The target is Dopa 4,5-dioxygenase from Agaricomycetidae.

Target sequence: MSVEALLTNFSKDMTGEEIQALVLQAKGASVSTPTTTTTTPGARSVAYDAFQAPILPSTNGFDFHIYHMQNIASEAKFARELHEKIIKEFPELRTYPLWEKPMGSHPTAMFEVDTFTPHQTGALFSWLVVNRGPCSVLVHPNTGNPLRDHTELATWIGKQWPLDTEILKSISA

Starting binder sequence: MVELDEEEKELLYQFLQFQIEWAKEYYGDNPPEDLEERVETMKAVAKKYGLPDPDEEDPPSEEELYKNPELWIRLGRIVNAVF

Computed backbone of the complex, before any changes:
Amino acid sequence: MSVEALLTNFSKDMTGEEIQALVLQAKGASVSTPTTTTTTPGARSVAYDAFQAPILPSTNGFDFHIYHMQNIASEAKFARELHEKIIKEFPELRTYPLWEKPMGSHPTAMFEVDTFTPHQTGALFSWLVVNRGPCSVLVHPNTGNPLRDHTELATWIGKQWPLDTEILKSISA
Amino acid sequence: MVELDEEEKELLYQFLQFQIEWAKEYYGDNPPEDLEERVETMKAVAKKYGLPDPDEEDPPSEEELYKNPELWIRLGRIVNAVF
């Protein structure tokens, strides 16, 4: 079950941490234990070492949704190979099974990869910029406000796809 | 086959045009097989709904869709249903 499918079950009274705990319980994704980070005092920004508010630091900070058109054979092949490459290249990240049909707010087939630190987020972002091929990527934080996360705080690598944000509004009301 | 009203067919047609335009920019001259596959997929969808060849003219601009959130959401539902 994707994070978006779970969003229909959330109460507006839940904290961001409560929402994240529920999401993790339901997802069944490949499990990556967050690595122990060494925080070293120094002259550089703390943003290198930890996500800043309102991004939730206790689970994953960012979701990467990687889209392809399932009815185009070469793109489906590319997406399956990309999925395998990401699992191999980033075994510590939480990578969900590839969905061959659209689900929830997503207009096409996709899979999700979660990052847990600023370093992981930067690494995956830069890697995807050059390796994503024809796949578009939605990058969004987890702040406990799903509508804002998928709209105002979202970034696209490649061509933007239309999301069904009305589902997200009904949960956020 | 999912039935679409006339406004939905127009949104679908513009989307098919945007997809072809993007594919030409992304693939350029290489590889021609992948570009052709995507273009033919979009043409086949257009034909299924009785729409003109989406490769004949460029769409006016995607920016108008982004400015109208109701149309953008409706397009997402059409894409989800058609593809």

All structures and binding outcomes here are computed predictions, not laboratory measurements.

Round 1. What happens on changing binder arginine 38 to tyrosine, glutamate 62 to tryptophan and tyrosine 66 to glutamine? Arg38 touches target Ile72 and forms a salt bridge with Glu75, Glu62 pairs with target Lys159, and Tyr66 rests against target Gln160.

Prediction: The modelled interaction gets weaker, and the starting design remains the parent, the best design so far. The variant cannot be placed reliably. Giving up two salt bridges at once may contribute, but no substitution is tested alone.

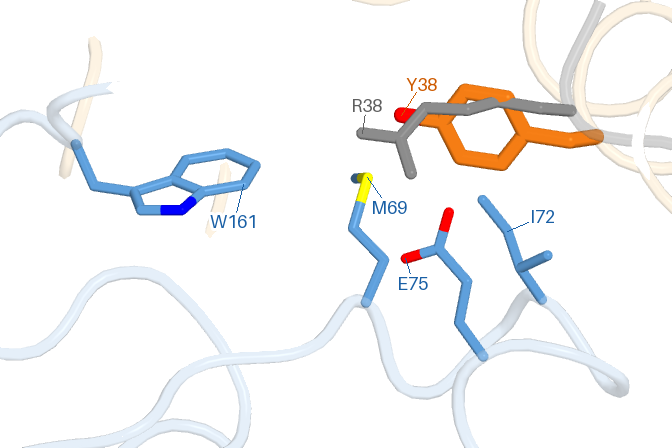
Arginine 38 to tyrosine is overlaid on the parent's pose, with the old side chain gray, the new one orange, and target Met69, Ile72, Glu75 and Trp161 blue. Here and below, any dashes link polar atoms that lie close in one sampled model; some don't hold up in repeat predictions, and the text doesn't count them.

Round 2. Binder Gly76, in helix 4, just grazes target Pro107 and Pro162. What does glycine 76 to aspartate do?

Prediction: Predicted affinity falls, so glycine stays. The new contacts are uncertain, but the space beside two target prolines probably suits a tiny residue better than a charged group that needs water.

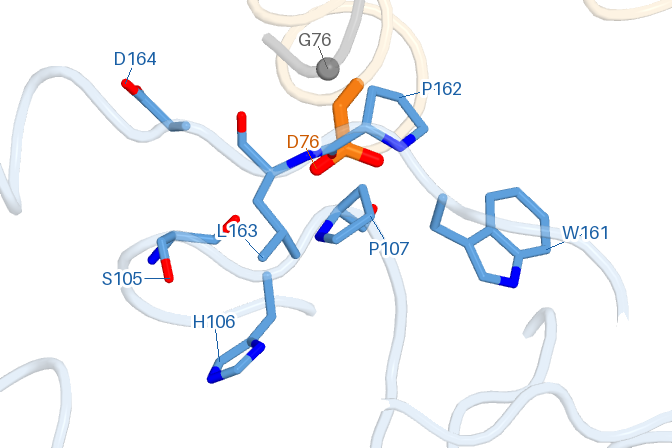
Glycine 76 to aspartate is overlaid on the parent's pose near target Pro107, Pro162 and Asp164.

Round 3. How does the binder fare with arginine 38 to phenylalanine alone, at the helix 2 position that meets target Ile72 and Glu75?

Prediction: Predicted affinity probably falls, and the parent is kept. No dependable arrangement emerges. Phenylalanine could cover Ile72, but it has no polar group to offer near Glu75, which may be the cost.

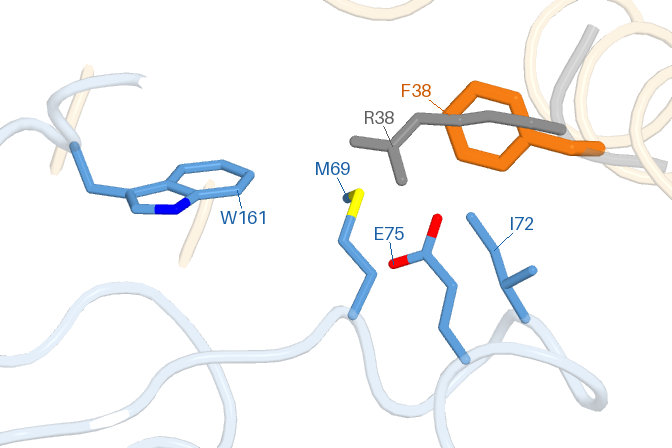
Arginine 38 to phenylalanine is overlaid on the parent's pose beside target Met69, Ile72 and Glu75.

Round 4. What follows from phenylalanine 18 to methionine with tryptophan 72 to tyrosine? Binder Phe18 has no lasting target contact, while Trp72 lies across target Gln160, Trp161 and Pro162.

Prediction: The modelled interaction weakens, and neither substitution is kept. The binding geometry is unresolved. A smaller ring may cover that target loop less well, although Met18 could also disturb the binder's own packing.

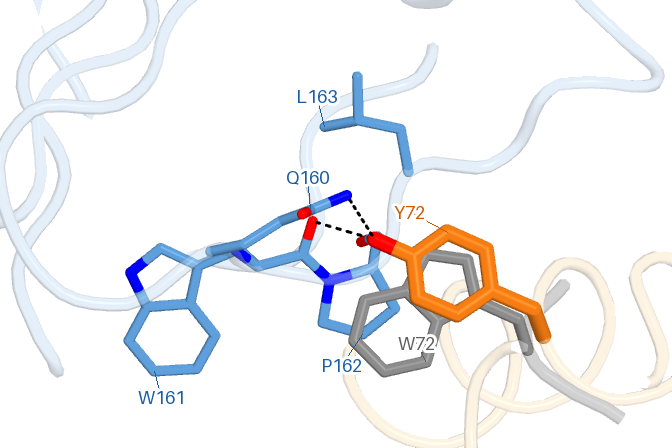
Tryptophan 72 to tyrosine is shown with target Gln160, Trp161 and Pro162.

Round 5. Binder Gly76 lightly touches target Pro107 and Pro162, and the terminal Phe83 leans on target Met69 while its backbone hydrogen-bonds to Gln70. What comes of glycine 76 to tryptophan with phenylalanine 83 to histidine?

Prediction: Predicted affinity drops, leaving the parent in place. The variant's position is uncertain. Like aspartate, tryptophan may crowd the prolines, and histidine may be too polar a partner for Met69.

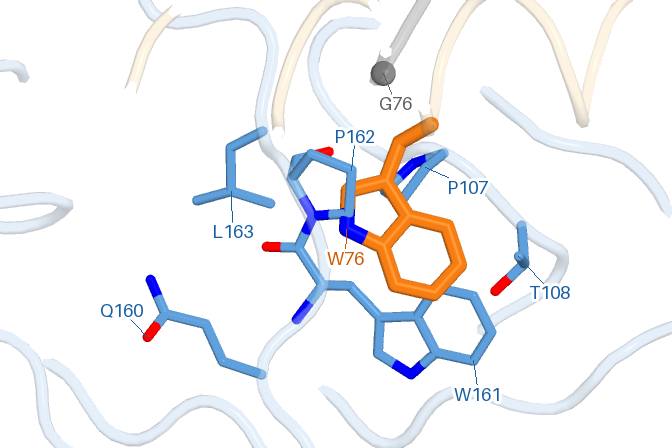
Glycine 76 to tryptophan is overlaid on the parent's pose among target Pro107, Trp161 and Pro162.

Round 6. What is the effect of glutamate 37 to tyrosine? In binder helix 2, Glu37 touches target Ile72 and hydrogen-bonds to the backbone of Ala73 and Ser74 and to the Ser74 side chain.

Prediction: The modelled interaction gets weaker, so Glu37 stays. Tyrosine's contacts cannot be assigned. A carboxylate can accept several hydrogen bonds from the exposed amides at the start of a target helix, a role that one hydroxyl on a bulky ring is unlikely to fill.

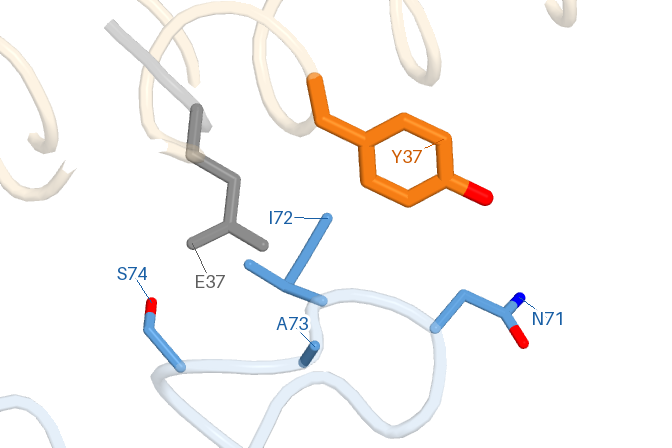
Glutamate 37 to tyrosine appears beside target Ile72, Ala73 and Ser74.

Round 7. What do tyrosine 66 to lysine, isoleucine 73 to leucine and asparagine 80 to leucine do together? Binder Tyr66 touches target Gln160, Ile73 touches target Glu166, and Asn80 meets target Pro102 and hydrogen-bonds to the His106 backbone.

Prediction: Predicted affinity falls, and all three are dropped. The complex is poorly defined. Leucine's side chain cannot replace the hydrogen bond of Asn80, which is one possible cause among several.

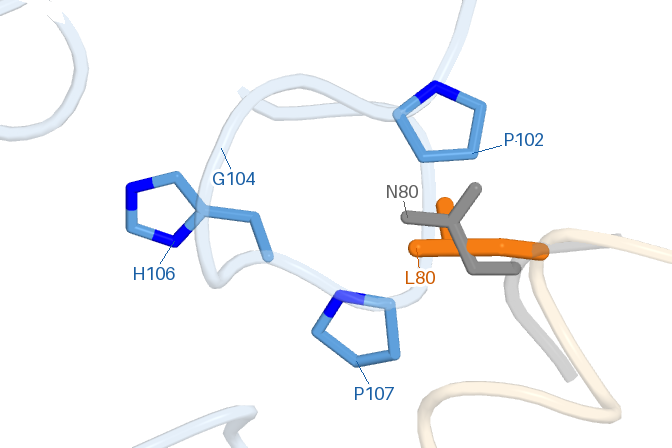
Asparagine 80 to leucine is overlaid on the parent's pose near target Pro102, Gly104 and His106.

Round 8. Binder Arg38 meets target Ile72 and Glu75, and binder Phe83 meets target Met69 and Gln70. How does arginine 38 to methionine with phenylalanine 83 to tyrosine compare with the parent?

Prediction: The modelled interaction is weaker, and the parent stands. No trustworthy placement is found. Methionine lacks a polar tip and tyrosine adds a hydroxyl near the nonpolar Met69, so either might be responsible.

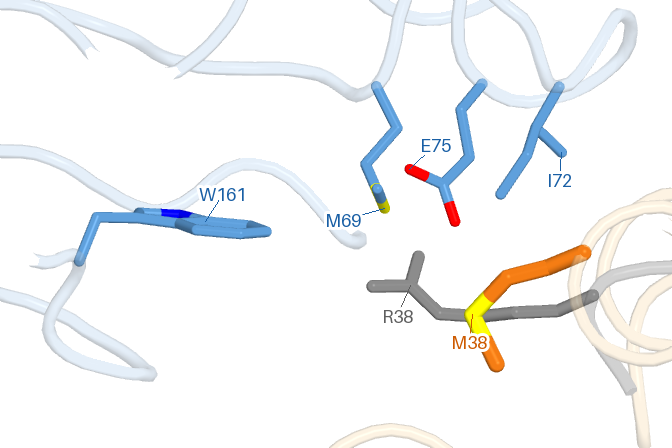
Arginine 38 to methionine is overlaid on the parent's pose beside target Met69, Ile72 and Glu75.

Round 9. What about methionine 42 to leucine, tyrosine 66 to leucine and phenylalanine 83 to asparagine? Binder Met42 and Phe83 both contact target Met69, Phe83 also bonds through its backbone to target Gln70, and Tyr66 touches target Gln160.

Prediction: Predicted affinity declines, and nothing is carried forward. The new contacts are unclear, but changing two partners of Met69, one to a small polar residue, plausibly erodes a hydrophobic patch.

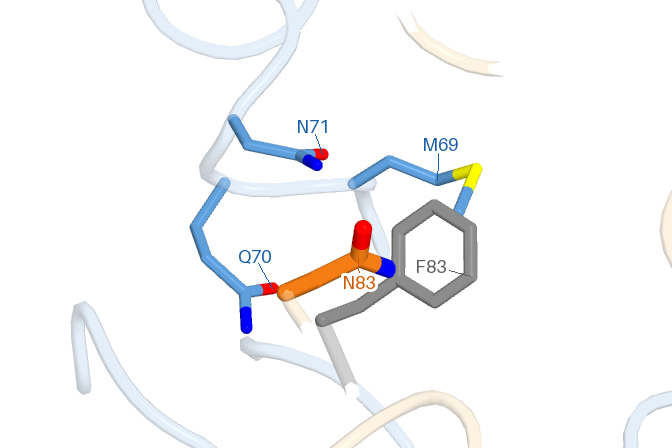
Phenylalanine 83 to asparagine is overlaid on the parent's pose near target Met69, Gln70 and Asn71.

Round 10. What results from arginine 38 to tyrosine with asparagine 80 to lysine? Binder Arg38 contacts target Ile72 and Glu75, while Asn80 contacts target Pro102 and the His106 backbone.

Prediction: Predicted affinity rises sharply, and this variant becomes the parent. Tyr38 lies against target Met69, Ile72 and Glu75. Lys80 still touches target Pro102, hydrogen-bonds to the Gly104 backbone and forms a salt bridge with Glu17. Lysine's reach and charge and tyrosine's broad ring may both help. Tyr38 was also in the rejected round 1 variant, so its companions seem to matter, but neither substitution is isolated.

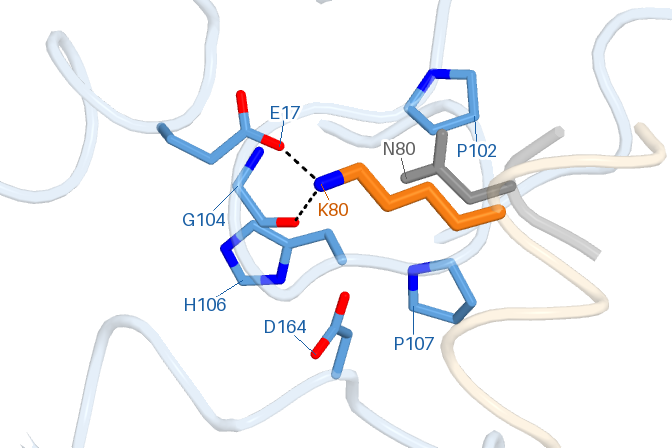
Asparagine 80 to lysine is shown with target Glu17, Pro102, Gly104 and His106.

Round 11. Binder Glu21, in helix 1, makes no persistent contact with the target. What does glutamate 21 to lysine do?

Prediction: The modelled interaction gets stronger, and Lys21 joins the parent. It makes no persistent contact either, although binder Ile73 now also touches target Asp164. The charge reversal may act indirectly, as the contacts do not really explain the gain.

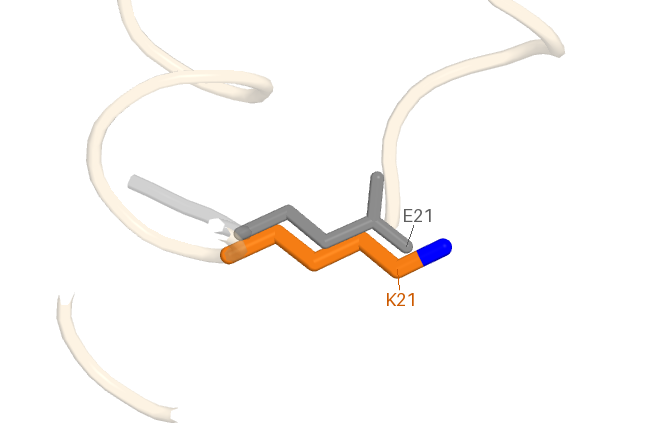
Glutamate 21 to lysine is shown with no target residue close enough to draw.

Round 12. How do glutamine 19 to isoleucine, valine 79 to methionine and lysine 80 to tyrosine fare? In this parent, Gln19 hydrogen-bonds to target Lys159, Val79 touches target Pro107, and Lys80 meets target Pro102 and bonds to the Gly104 backbone.

Prediction: Predicted affinity falls steeply, and the parent is retained. The variant has no well-defined placement. Lost hydrogen bonds and extra bulk against the target's Pro102 to Pro107 loop are both plausible causes.

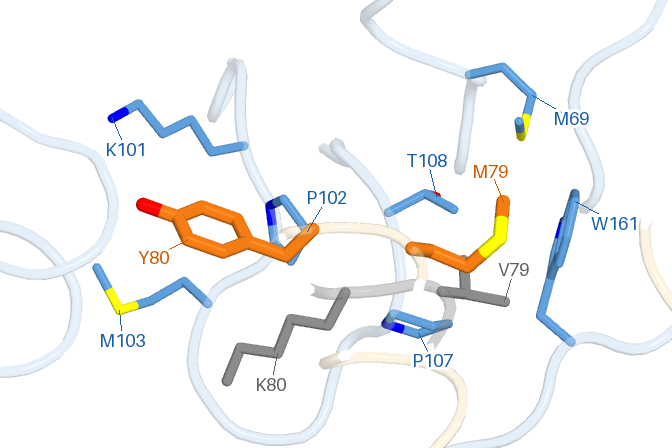
Lysine 80 to tyrosine and valine 79 to methionine appear near target Pro102, Met103 and Pro107.

Round 13. What follows from tyrosine 38 to glutamine, tyrosine 66 to threonine and arginine 77 to histidine? Binder Tyr38 touches target Met69, Ile72 and Glu75 and now hydrogen-bonds to Lys159. Binder Tyr66 touches target Gln160, and Arg77 forms a salt bridge with target Asp164.

Prediction: The modelled interaction gets much weaker, so the set is discarded. Its contacts remain unresolved. Glutamine lacks the ring's broad surface, and a shorter, mostly neutral histidine probably cannot sustain the salt bridge.

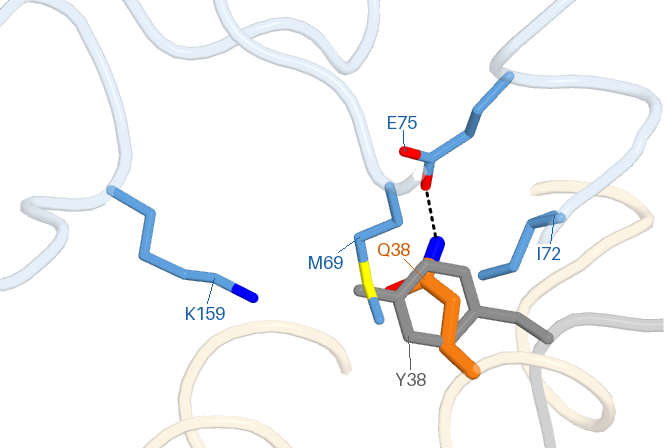
Tyrosine 38 to glutamine is shown with target Met69, Ile72, Glu75 and Lys159.

Round 14. Binder Trp22, in helix 1, rests against target Pro134 and Lys159. What is the effect of tryptophan 22 to glutamine?

Prediction: Predicted affinity falls a long way, and Trp22 stays. Gln22 keeps the contact with Lys159 but loses Pro134. Binder Gln19 gains a contact with target Trp161, while Met42 loses target Met69 and Ile73 loses target Asp164. Aromatic rings sit well against proline, and this one seems to help seat the whole binder.

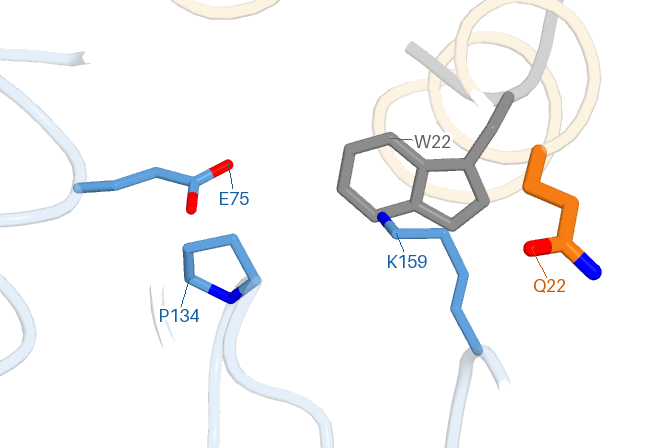
Tryptophan 22 to glutamine appears beside target Glu75, Pro134 and Lys159.

Round 15. What happens with glutamate 8 to aspartate, glutamate 62 to tryptophan and tyrosine 66 to glutamine? In this parent neither Glu8 nor Glu62 holds a lasting target contact, and Tyr66, in helix 3, touches target Gln160.

Prediction: Predicted affinity rises, and all three enter the parent. Asp8 has no regular target partner, and Trp62 and Gln66 only brush Gln160. Elsewhere, binder Phe15 gains target Met69 and Lys80 gains target Pro107, suggesting a subtle reseating, though the cause is unclear. Both helix 3 substitutions were in the rejected round 1 variant, when Glu62 still had a salt bridge to lose, so their effect may depend on context.

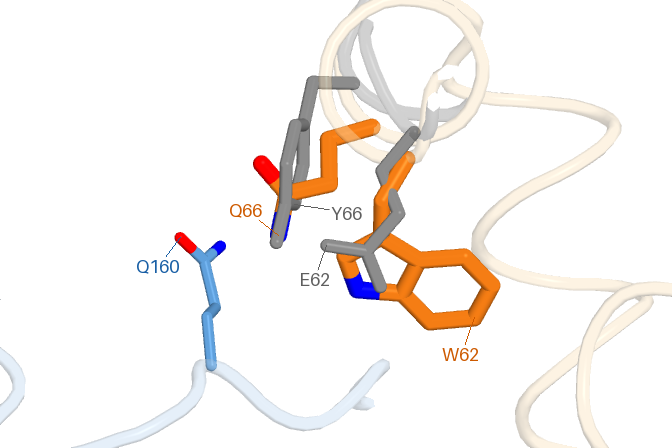
Tyrosine 66 to glutamine and glutamate 62 to tryptophan are shown with target Gln160.

Round 16. In binder helix 4, Ile73 touches target Asp164 and Glu166, and Leu75 touches target Pro162. What do isoleucine 73 to glutamate and leucine 75 to methionine do?

Prediction: The modelled interaction becomes far weaker, and the parent is unchanged. Glu73 touches and hydrogen-bonds to target Thr165 and pairs with Lys169, while Met75 keeps target Pro162. Binder Arg77 moves its salt bridge from target Asp164 to Glu166, Lys80 picks up target Asp164, and Glu37 loses its packing against target Ala73. New polar contacts need not help: an acid beside two target acids may force a poorer arrangement, although Met75 could share the blame.

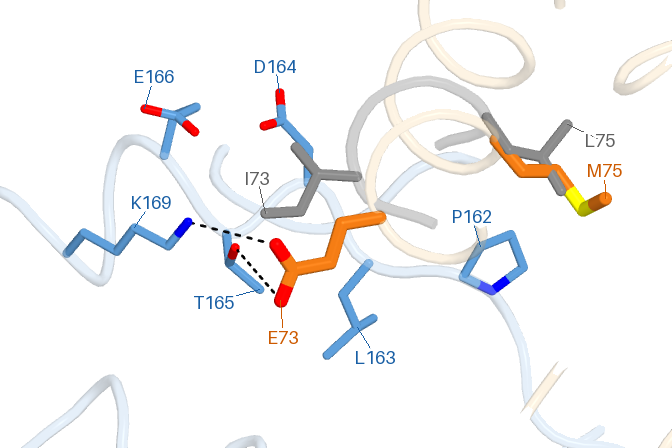
Isoleucine 73 to glutamate and leucine 75 to methionine appear with target Pro162, Asp164, Thr165, Glu166 and Lys169.

Round 17. What comes of combining tryptophan 22 to glutamine with isoleucine 73 to glutamate? Binder Trp22 contacts target Pro134 and Lys159, and Ile73 contacts target Asp164 and Glu166.

Prediction: Predicted affinity drops sharply, and neither is adopted. No reliable geometry emerges. Gln22 was very costly alone in an earlier parent, so this result says little about Glu73 itself.

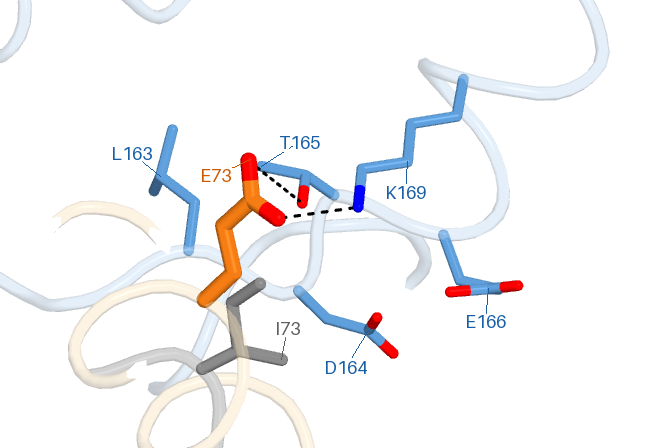
Isoleucine 73 to glutamate is shown near target Asp164, Glu166 and Lys169.

Round 18. How does the binder respond to tryptophan 22 to glutamine, methionine 42 to serine and arginine 77 to glutamine? Trp22 meets target Pro134 and Lys159, Met42 touches target Met69, and Arg77 pairs with target Asp164.

Prediction: The modelled interaction gets much weaker, and the parent is kept. The variant's placement is uncertain. Losing Trp22 may be enough, with less hydrophobic surface at position 42 and no charge at position 77 possibly adding to the cost.

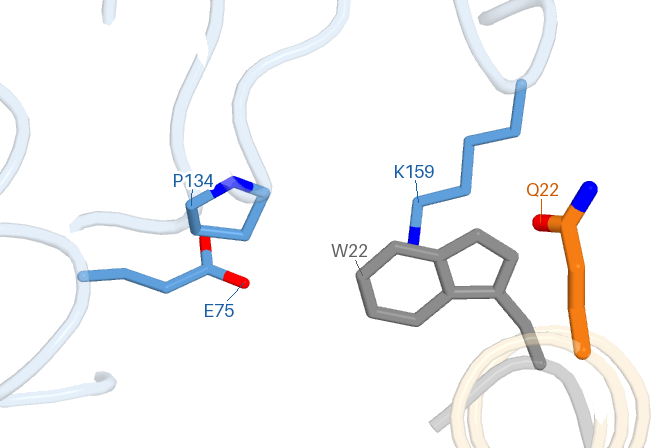
Tryptophan 22 to glutamine is overlaid on the parent's pose beside target Glu75, Pro134 and Lys159.

The best design overall comes from round 15 and carries Asp8, Lys21, Tyr38, Trp62, Gln66 and Lys80. Its predicted affinity is far above that of the start, and its interface is modelled with confidence.

Final binder sequence: MVELDEEDKELLYQFLQFQIKWAKEYYGDNPPEDLEEYVETMKAVAKKYGLPDPDEEDPPSWEELQKNPELWIRLGRIVKAVF

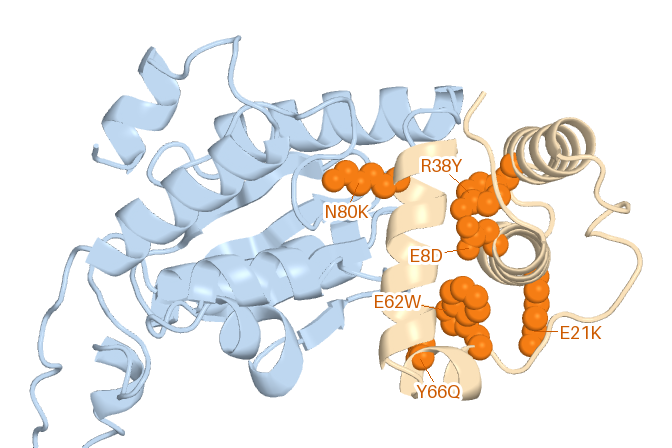
The whole final complex is shown with the target pale blue, the binder pale orange and the side chains that differ from the start as orange spheres.

Against this target, the predictions favor aromatic and hydrophobic side chains laid over its loops. The clearest case is binder Trp22 against target Pro134 and Lys159, with binder Tyr26 alongside. Binder Trp72 and Leu75 cover the region of target Pro162, Val79 meets target Pro107, and binder Phe15, Met42 and Phe83 surround target Met69. These latter roles rest on modelled contacts and, at most, grouped substitutions.

The favored polar groups are a carboxylate at binder position 37 for the backbone of target Ala73 and Ser74, arginine at 77 for target Asp164, and lysine at 80 for target Glu17 and the Gly104 backbone. That lysine is favored together with binder Tyr38, which offers a ring to target Ile72 and a hydrogen bond to Lys159. Binder Lys21 and the combination of Asp8, Trp62 and Gln66 are also favored, despite little direct contact.

The predictions argue against trading binder Trp22 for a smaller polar residue, replacing Glu37 with a ring, or adding bulk or charge at Gly76. With less certainty, they also disfavor a wholly nonpolar side chain at binder position 38 and an acid in place of Ile73.